Interviewer: Which surface does this nanobody cover on small ribosomal subunit protein uS15 from Staphylococcus aureus?

The target sequence is: MAISQERKNEIIKEYRVHETDTGSPEVQIAVLTAEINAVNEHLRTHKKDHHSRRGLLKMVGRRRHLLNYLRSKDIQRYRELIKSLGIRR

The starting nanobody is: DVQLVESGGGLVQAGGSLRLSCAASGFTVSTGQYYWGRQAPGKGREWVSGINSVFEFTAYASSVKGRFTISRDNAKNTLYLQMNNLKPEDTALYYCARRPPLRGLLKYWGQGTQVTVSS

Backbone model:
């Protein structure tokens, strides 16, 4: 299930790296984390929803690639972001 | 004007408890990210516990996990740190802070409240 536009905007506002940022690694990873959380919650009660489960796996893979990219480009930004999102390495 | 004011510190015997408060004005604690840090005499600042109001989770340094609990009260616009089973090594100036967005905004933290744990 997609998160609401209102929820997405709240996350963008908190994680943007500048006022007009809509696509930085930080924003993308934060939005993906919220979407992953929403799909995980949905799947707790809809265990046979194979379309959502496949979508979840794609989102998890995309988040990992973005995290790896951010780590390689700027270890400080990476460390701040994983701490902010509660992601363990 | 944006302000964070800590209170609730004091002298307590080892094994005791204290609850610290961090009253916020100029913004609401129902959004954003916040944390408690501490600074012992002669040492650098140590992150103690955080609360992420956006993703609704809390986190703790390993040295305090299981003993300290961070919380917020949106109606009072206040953060708390419940500290149980206090040890002499917990002696420090405790401060709360608002974690800025990952870029360049002003960091906000209070002046701190002293916690002293006697053995």
């Amino acid at each position: 299930m997609a998160i609401s536009q209102e929820r997405k905007n709240e996350i963008i506002k908190e994680y943007r790296v500048h006022e007009t940022d809509t696509g930085s690694p930080e924003v993308q990873i934060a939005v993906l984390t919220a979407e992953i959380n929403a799909v995980n919650e949905h799947l707790r009660t809809h265990k046979k929803d194979h379309h959502s489960r496949r979508g979840l796996l794609k989102m998890v893979g995309r988040r990992r690639h973005l995290l790896n990219y951010l780590r390689s480009k700027d270890i400080q930004r990476y460390r701040e972001l994983i701490k902010s999102l509660g992601i363990r390495r | 004007d944006v302000q964070l004011v800590e209170s609730g510190g004091g002298l307590v015997q080892a094994g005791g408890s204290l609850r610290l408060s961090c009253a916020a004005s100029g913004f609401t604690v129902s959004t954003g990210q916040y944390y408690w840090g501490r600074q012992a005499p002669g040492k650098g600042r140590e992150w103690v516990s955080g609360i992420n109001s956006v993703f609704e989770f809390t986190a703790y340094a390993s040295s305090v996990k299981g003993r300290f609990t961070i919380s917020r009260d949106n109606a009072k616009n206040t953060l708390y740190l419940q500290m149980n089973n206090l040890k002499p090594e917990d002696t420090a100036l405790y401060y709360c802070a608002r974690r800025p967005p990952l870029r360049g905004l002003l960091k906000y933290w209070g002046q701190g409240t002293q916690v002293t744990v006697s053995s």

Designer: It covers a mostly helical surface: the helix running from R7 to Y15, the loop after it, a hydrophobic patch around A30 and A34, and the C-terminal stretch from E80 to G86. Numbering is sequential along each chain and follows no antibody scheme. Structures and outcomes are computed rather than measured, with each change judged from its predicted interface.

Interviewer: Would Q33→I + S53→V + P101→G + L106→Y in the nanobody disrupt binding?

Designer: Yes, predicted binding is weaker. In CDR1, Q33 hydrogen-bonds to target E14 and S84, which an isoleucine side chain cannot do. Binder P101 only grazes the target, and S53 and L106 make no lasting contact. Losing the glutamine may be the cost, but the variant has no reliable placement to confirm it.

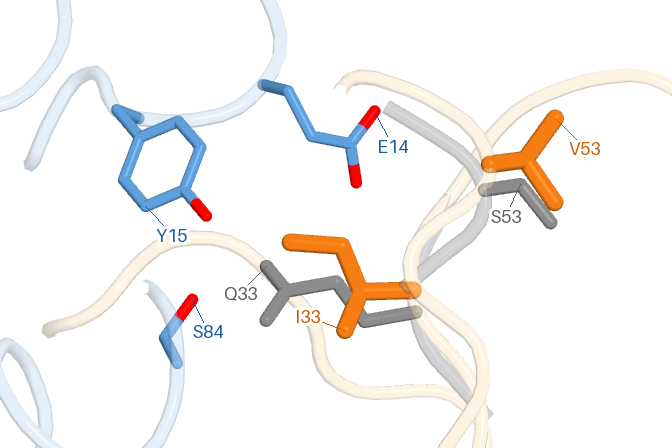
Q33→I and S53→V are shown near target E14, Y15 and S84, with old side chains gray, new ones orange and target residues blue. Throughout, dashed lines are the polar contacts of just the one model drawn; a bond that most other predictions lack is treated as absent in the text.

Interviewer: Is the interaction likely to be reinforced by Q33→R + E56→D + R99→H + L102→M?

Designer: No, it is predicted to stay about the same. R33 forms a salt bridge with target E14, and M102 reaches target Y15 and E80, but H99 gives up the arginine's bridge to E80. Position 56 stays out of contact. Gains and losses may cancel, and the starting design remains the current lead.

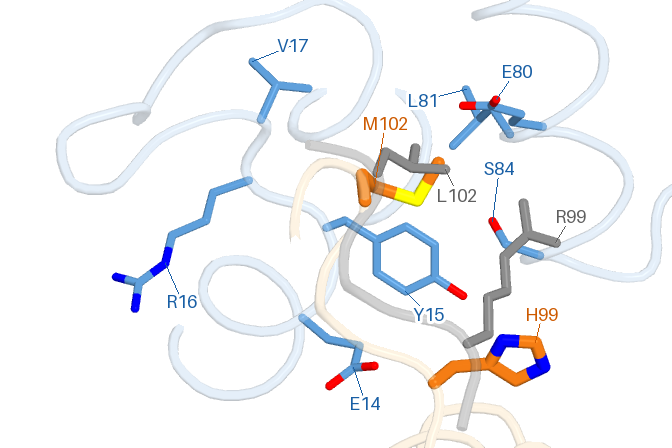
L102→M and R99→H are shown with target E14, Y15, E80 and L81.

Interviewer: Say whether Q33→I + F57→N raises binding.

Designer: It doesn't; it lowers predicted binding sharply. The variant removes both the hydrogen-bonding glutamine and the CDR2 ring that rests on target L85 and G86. No dependable complex emerges, and the two effects cannot be separated.

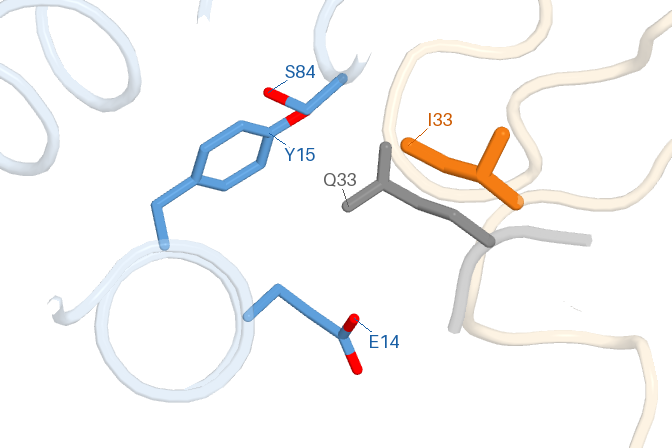
Q33→I is shown beside target E14, Y15 and S84.

Interviewer: Would Q33→Y + R103→M disrupt binding?

Designer: No, predicted binding looks undisturbed. Y33 lies against target K83 and S84 and hydrogen-bonds to E14 through its own backbone, perhaps making up for the glutamine. In CDR3, R103 leans on target V17, whereas methionine only brushes that loop. Neither mutation is kept.

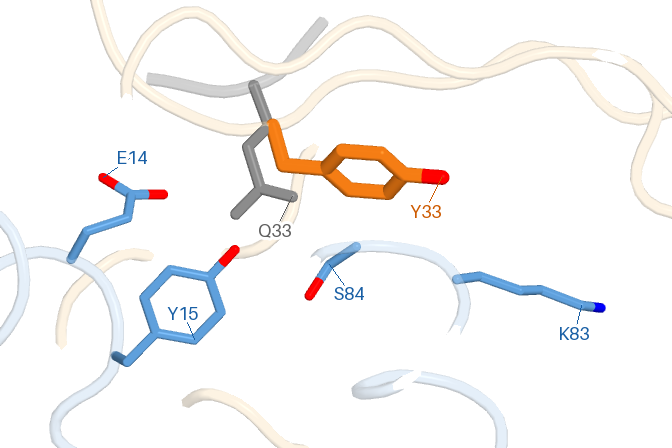
Q33→Y is shown with target E14, Y15, K83 and S84.

Interviewer: Is R103→G alone likely to reinforce the interaction?

Designer: No, it is expected to leave binding as it is. The contact with target V17 goes, as does the bridge from binder R99 to target E80, while binder T31 and F57 gain packing on target E10 and S84. The arginine at 103 seems dispensable here, but removing it brings no advantage, so it stays.

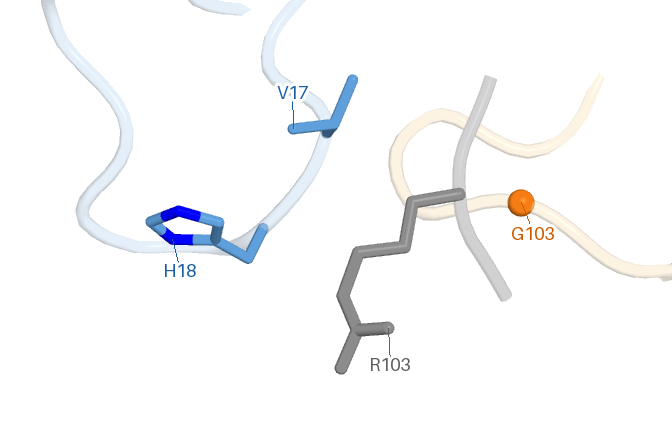
R103→G is shown next to target V17 and H18.

Interviewer: Say whether L102→M alone raises binding.

Designer: It does, in the prediction. The CDR3 leucine has no stable contact, whereas methionine lies along the target loop at R16, V17, H18 and E19. Its longer, unbranched and flexible side chain probably adapts better to the surface. This variant becomes the current lead.

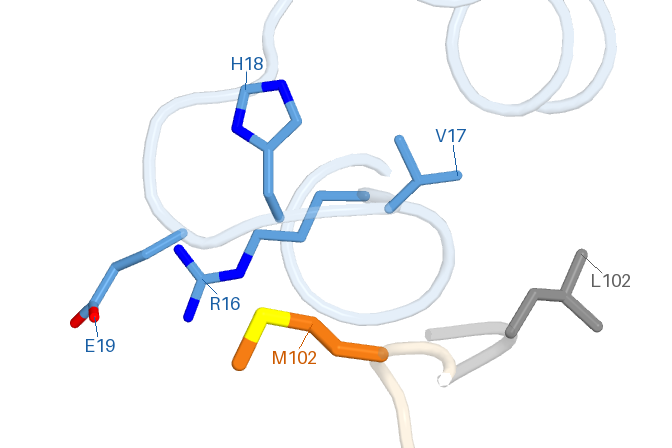
L102→M is shown against target R16 to E19, with the old binder laid onto the new pose.

Interviewer: Would Q33→N disrupt binding?

Designer: Yes, modelled binding suffers. Asparagine keeps the amide but is one carbon shorter, so it may fail to span target E14 and S84 as glutamine does. That remains an inference, because the variant's position on the target is uncertain.

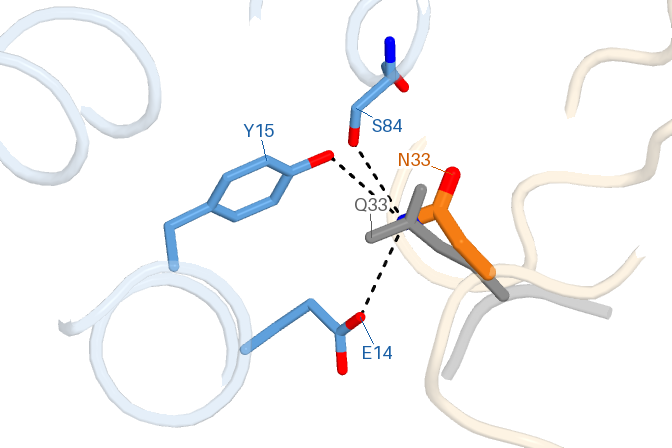
Q33→N is shown near target E14, Y15 and S84.

Interviewer: Is the interaction likely to be reinforced by F55→V?

Designer: No, it is predicted to be badly undermined. F55, in CDR2, sits among target I11, Y15, A30, T33, A34 and L85, a largely nonpolar pocket between helices. With valine, no convincing bound arrangement appears. Valine is hydrophobic too, but probably too small to fill that space.

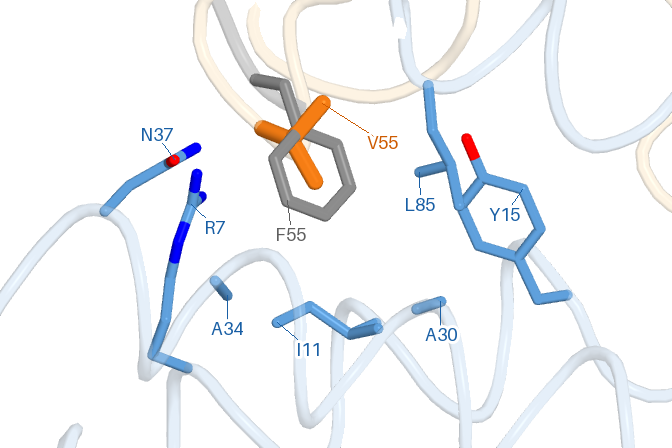
F55→V is shown among target I11, Y15, A30, A34 and L85.

Interviewer: Say whether Y34→W + F57→N + P100→I + P101→G raises binding.

Designer: It does; predicted binding improves, and all four mutations enter the current lead. N57 replaces the ring's packing with hydrogen bonds to the backbone of target S84 and L85, at a helix end where such groups tend to be exposed. I100 gains a contact with target K13, and G101 bonds backbone to backbone with target E14, where proline only packed. Proline lacks a backbone NH and stiffens a loop, so these replacements may let CDR3 settle differently.

Binder M102 trades its packing on the target loop for a place against Y15, E26, E80 and L81, with a backbone bond to R16. W34, like the tyrosine before it, makes no lasting contact. No single mutation can take the credit, though F57→N is evidently acceptable in this company.

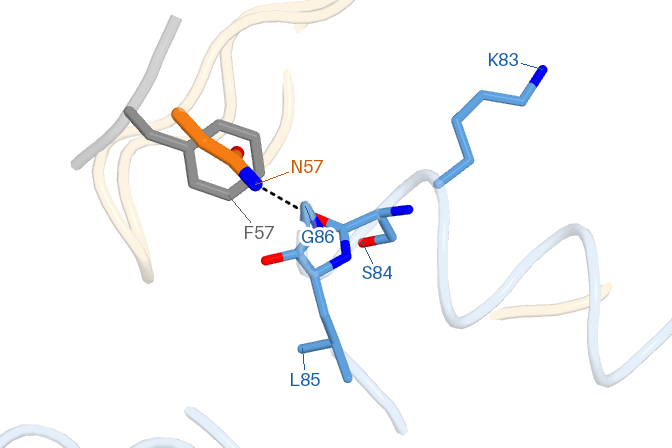
F57→N is shown beside target K83, S84, L85 and G86.

Interviewer: Would Q33→R + R99→H + I100→M disrupt binding?

Designer: Yes, binding is predicted to weaken. R33 keeps the bond to target E14's backbone and exchanges the S84 bond for an E14 salt bridge and packing on Y15. M100 still touches target K13. However, H99 loses the bridge to target E80, binder N52 loses a bond to target S84, and binder R103 leaves target V17. Those losses may outweigh the gain.

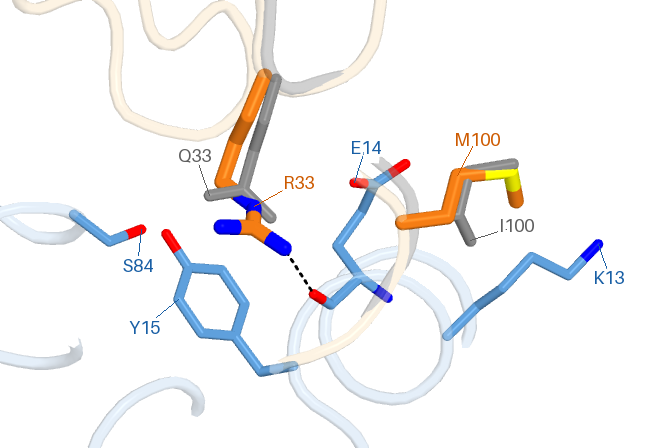
Q33→R and I100→M are shown with target K13, E14, Y15 and S84.

Interviewer: Is G32→N + N57→Q + G101→W + M102→I likely to reinforce the interaction?

Designer: No, the prediction is that it undermines it. The nanobody shifts, and W101 takes over methionine's site on target Y15, E26, E80 and L81, leaving I102 against H18 and E19. Q57 preserves asparagine's bonds and N32's backbone bonds to target E14, but binder R98 loses its salt bridge to E14 and framework W47 leaves target K83. Bulk at 101 may force a poorer fit overall.

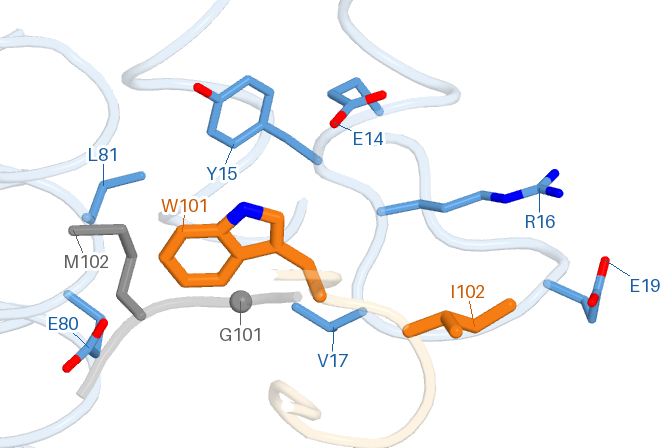
M102→I and G101→W are shown with target Y15, R16, E19, E80 and L81, with the old binder laid onto the new pose.

Interviewer: Say whether G32→R + N57→Y + G101→T raises binding.

Designer: It doesn't; computed binding falls steeply. Each replacement is larger, at positions beside target E14 or the helix end at S84 and L85. Crowding is plausible, but there is no trustworthy structure to show which mutation is responsible.

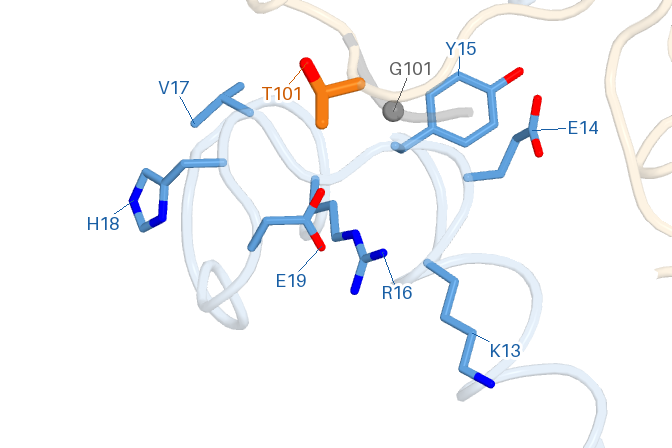
G101→T is shown along target K13 to E19.

Interviewer: Would N52→W + G101→A + M102→N disrupt binding?

Designer: Yes, it is expected to weaken binding. In CDR2, N52 hydrogen-bonds to target Y15 and S84, whereas tryptophan only rests against K83 and S84. A101 touches target R16 and H18 but lacks the backbone bond to E14. N102 bonds to target V17's backbone and gives up methionine's packing around Y15 and L81. Any of these losses could contribute.

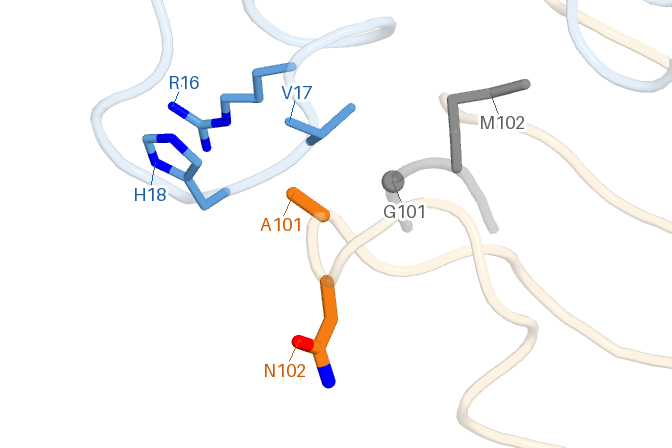
M102→N and G101→A are shown by target R16, V17 and H18, with the old binder laid onto the new pose.

Interviewer: Is the interaction likely to be reinforced by Q33→H + N52→A + F55→H + N57→W?

Designer: No, predicted binding is far weaker. H33, A52 and W57 still touch the target's C-terminal stretch, but the hydrogen bonds from those positions vanish. The more polar H55 meets target N37 in place of the nonpolar pocket. Losing the polar network and the pocket packing together probably explains the size of the drop.

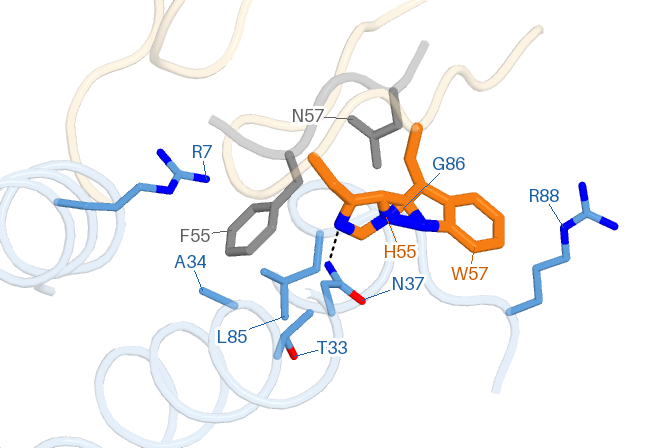
F55→H and N57→W are shown with target A34, N37, L85, G86 and R88.

Interviewer: Say whether Q33→R + K107→D raises binding.

Designer: It does, as modelled, and both mutations join the current lead. R33 again swaps the bond to target S84 for an E14 salt bridge and Y15 packing, while holding E14's backbone. A long, positive side chain suits that acidic partner. Position 107 in CDR3 makes no regular contact either way, though an indirect effect is possible. Binder R99 loses its bridge to target E80 here too, so that loss alone is unlikely to explain the setback with Q33→R + R99→H + I100→M.

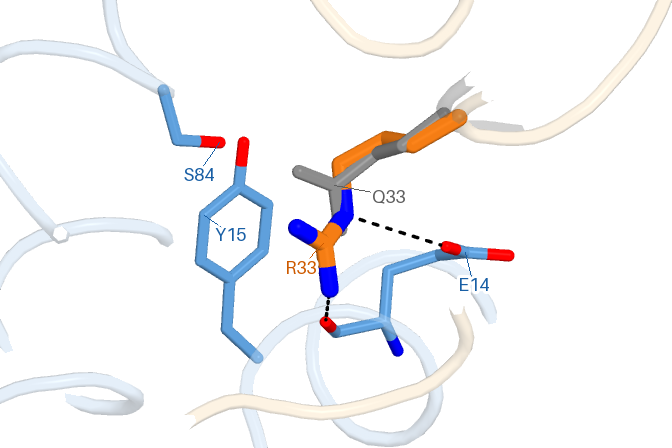
Q33→R is shown beside target E14, Y15 and S84.

Interviewer: Would S53→V + V54→I + D107→R disrupt binding?

Designer: No, it slightly enhances predicted binding, and all three are kept. In CDR2, I54 retains valine's backbone bond to target R7 and its packing on E14, and the extra carbon reaches E10. Binder T31 also gains a hydrogen bond to that glutamate. Positions 53 and 107 stay off the interface, so the E10 contacts are a plausible cause, though unproven. A negative charge at 107 seems unnecessary.

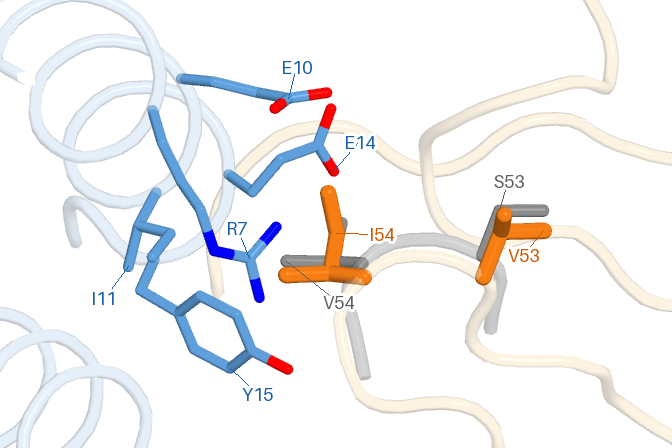
V54→I and S53→V are shown near target R7, E10, I11, E14 and Y15.

Interviewer: Which design comes out best overall?

Designer: That last variant. It is predicted to bind far better than the start, with moderate confidence in its interface, and carries Q33→R + Y34→W + S53→V + V54→I + F57→N + P100→I + P101→G + L102→M + K107→R.

Its sequence is: DVQLVESGGGLVQAGGSLRLSCAASGFTVSTGRWYWGRQAPGKGREWVSGINVIFENTAYASSVKGRFTISRDNAKNTLYLQMNNLKPEDTALYYCARRIGMRGLLRYWGQGTQVTVSS

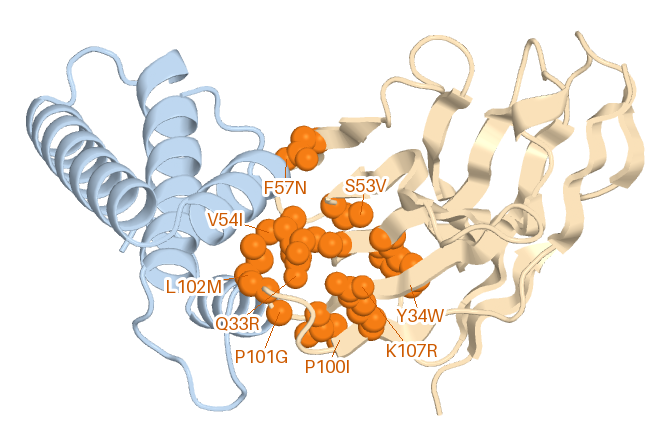
The final complex is shown with the target pale blue, the binder pale orange and side chains that differ from the start as orange spheres.

Interviewer: What does this target want from a binder?

Designer: The predictions favor hydrophobic anchors at binder positions 55 and 102: phenylalanine in the pocket around target Y15, A30, A34 and L85, and flexible methionine beside Y15 and L81. Both residue choices have support from single mutations.

Around them, mostly on the evidence of combined mutations, they favor polar contacts. Binder R33 and R98 pair with target E14, while N52 and N57 hydrogen-bond to the helix end around target S84. Glycine at 101 lets the CDR3 backbone meet the target's, and isoleucines at 54 and 100 rest on the target's first helix.

They argue against shrinking F55 to valine or shortening residue 33 to asparagine. Less certainly, since other mutations come with them, the things to avoid are isoleucine at 33, replacing N52, a polar residue at either anchor, and swapping G101 for something larger.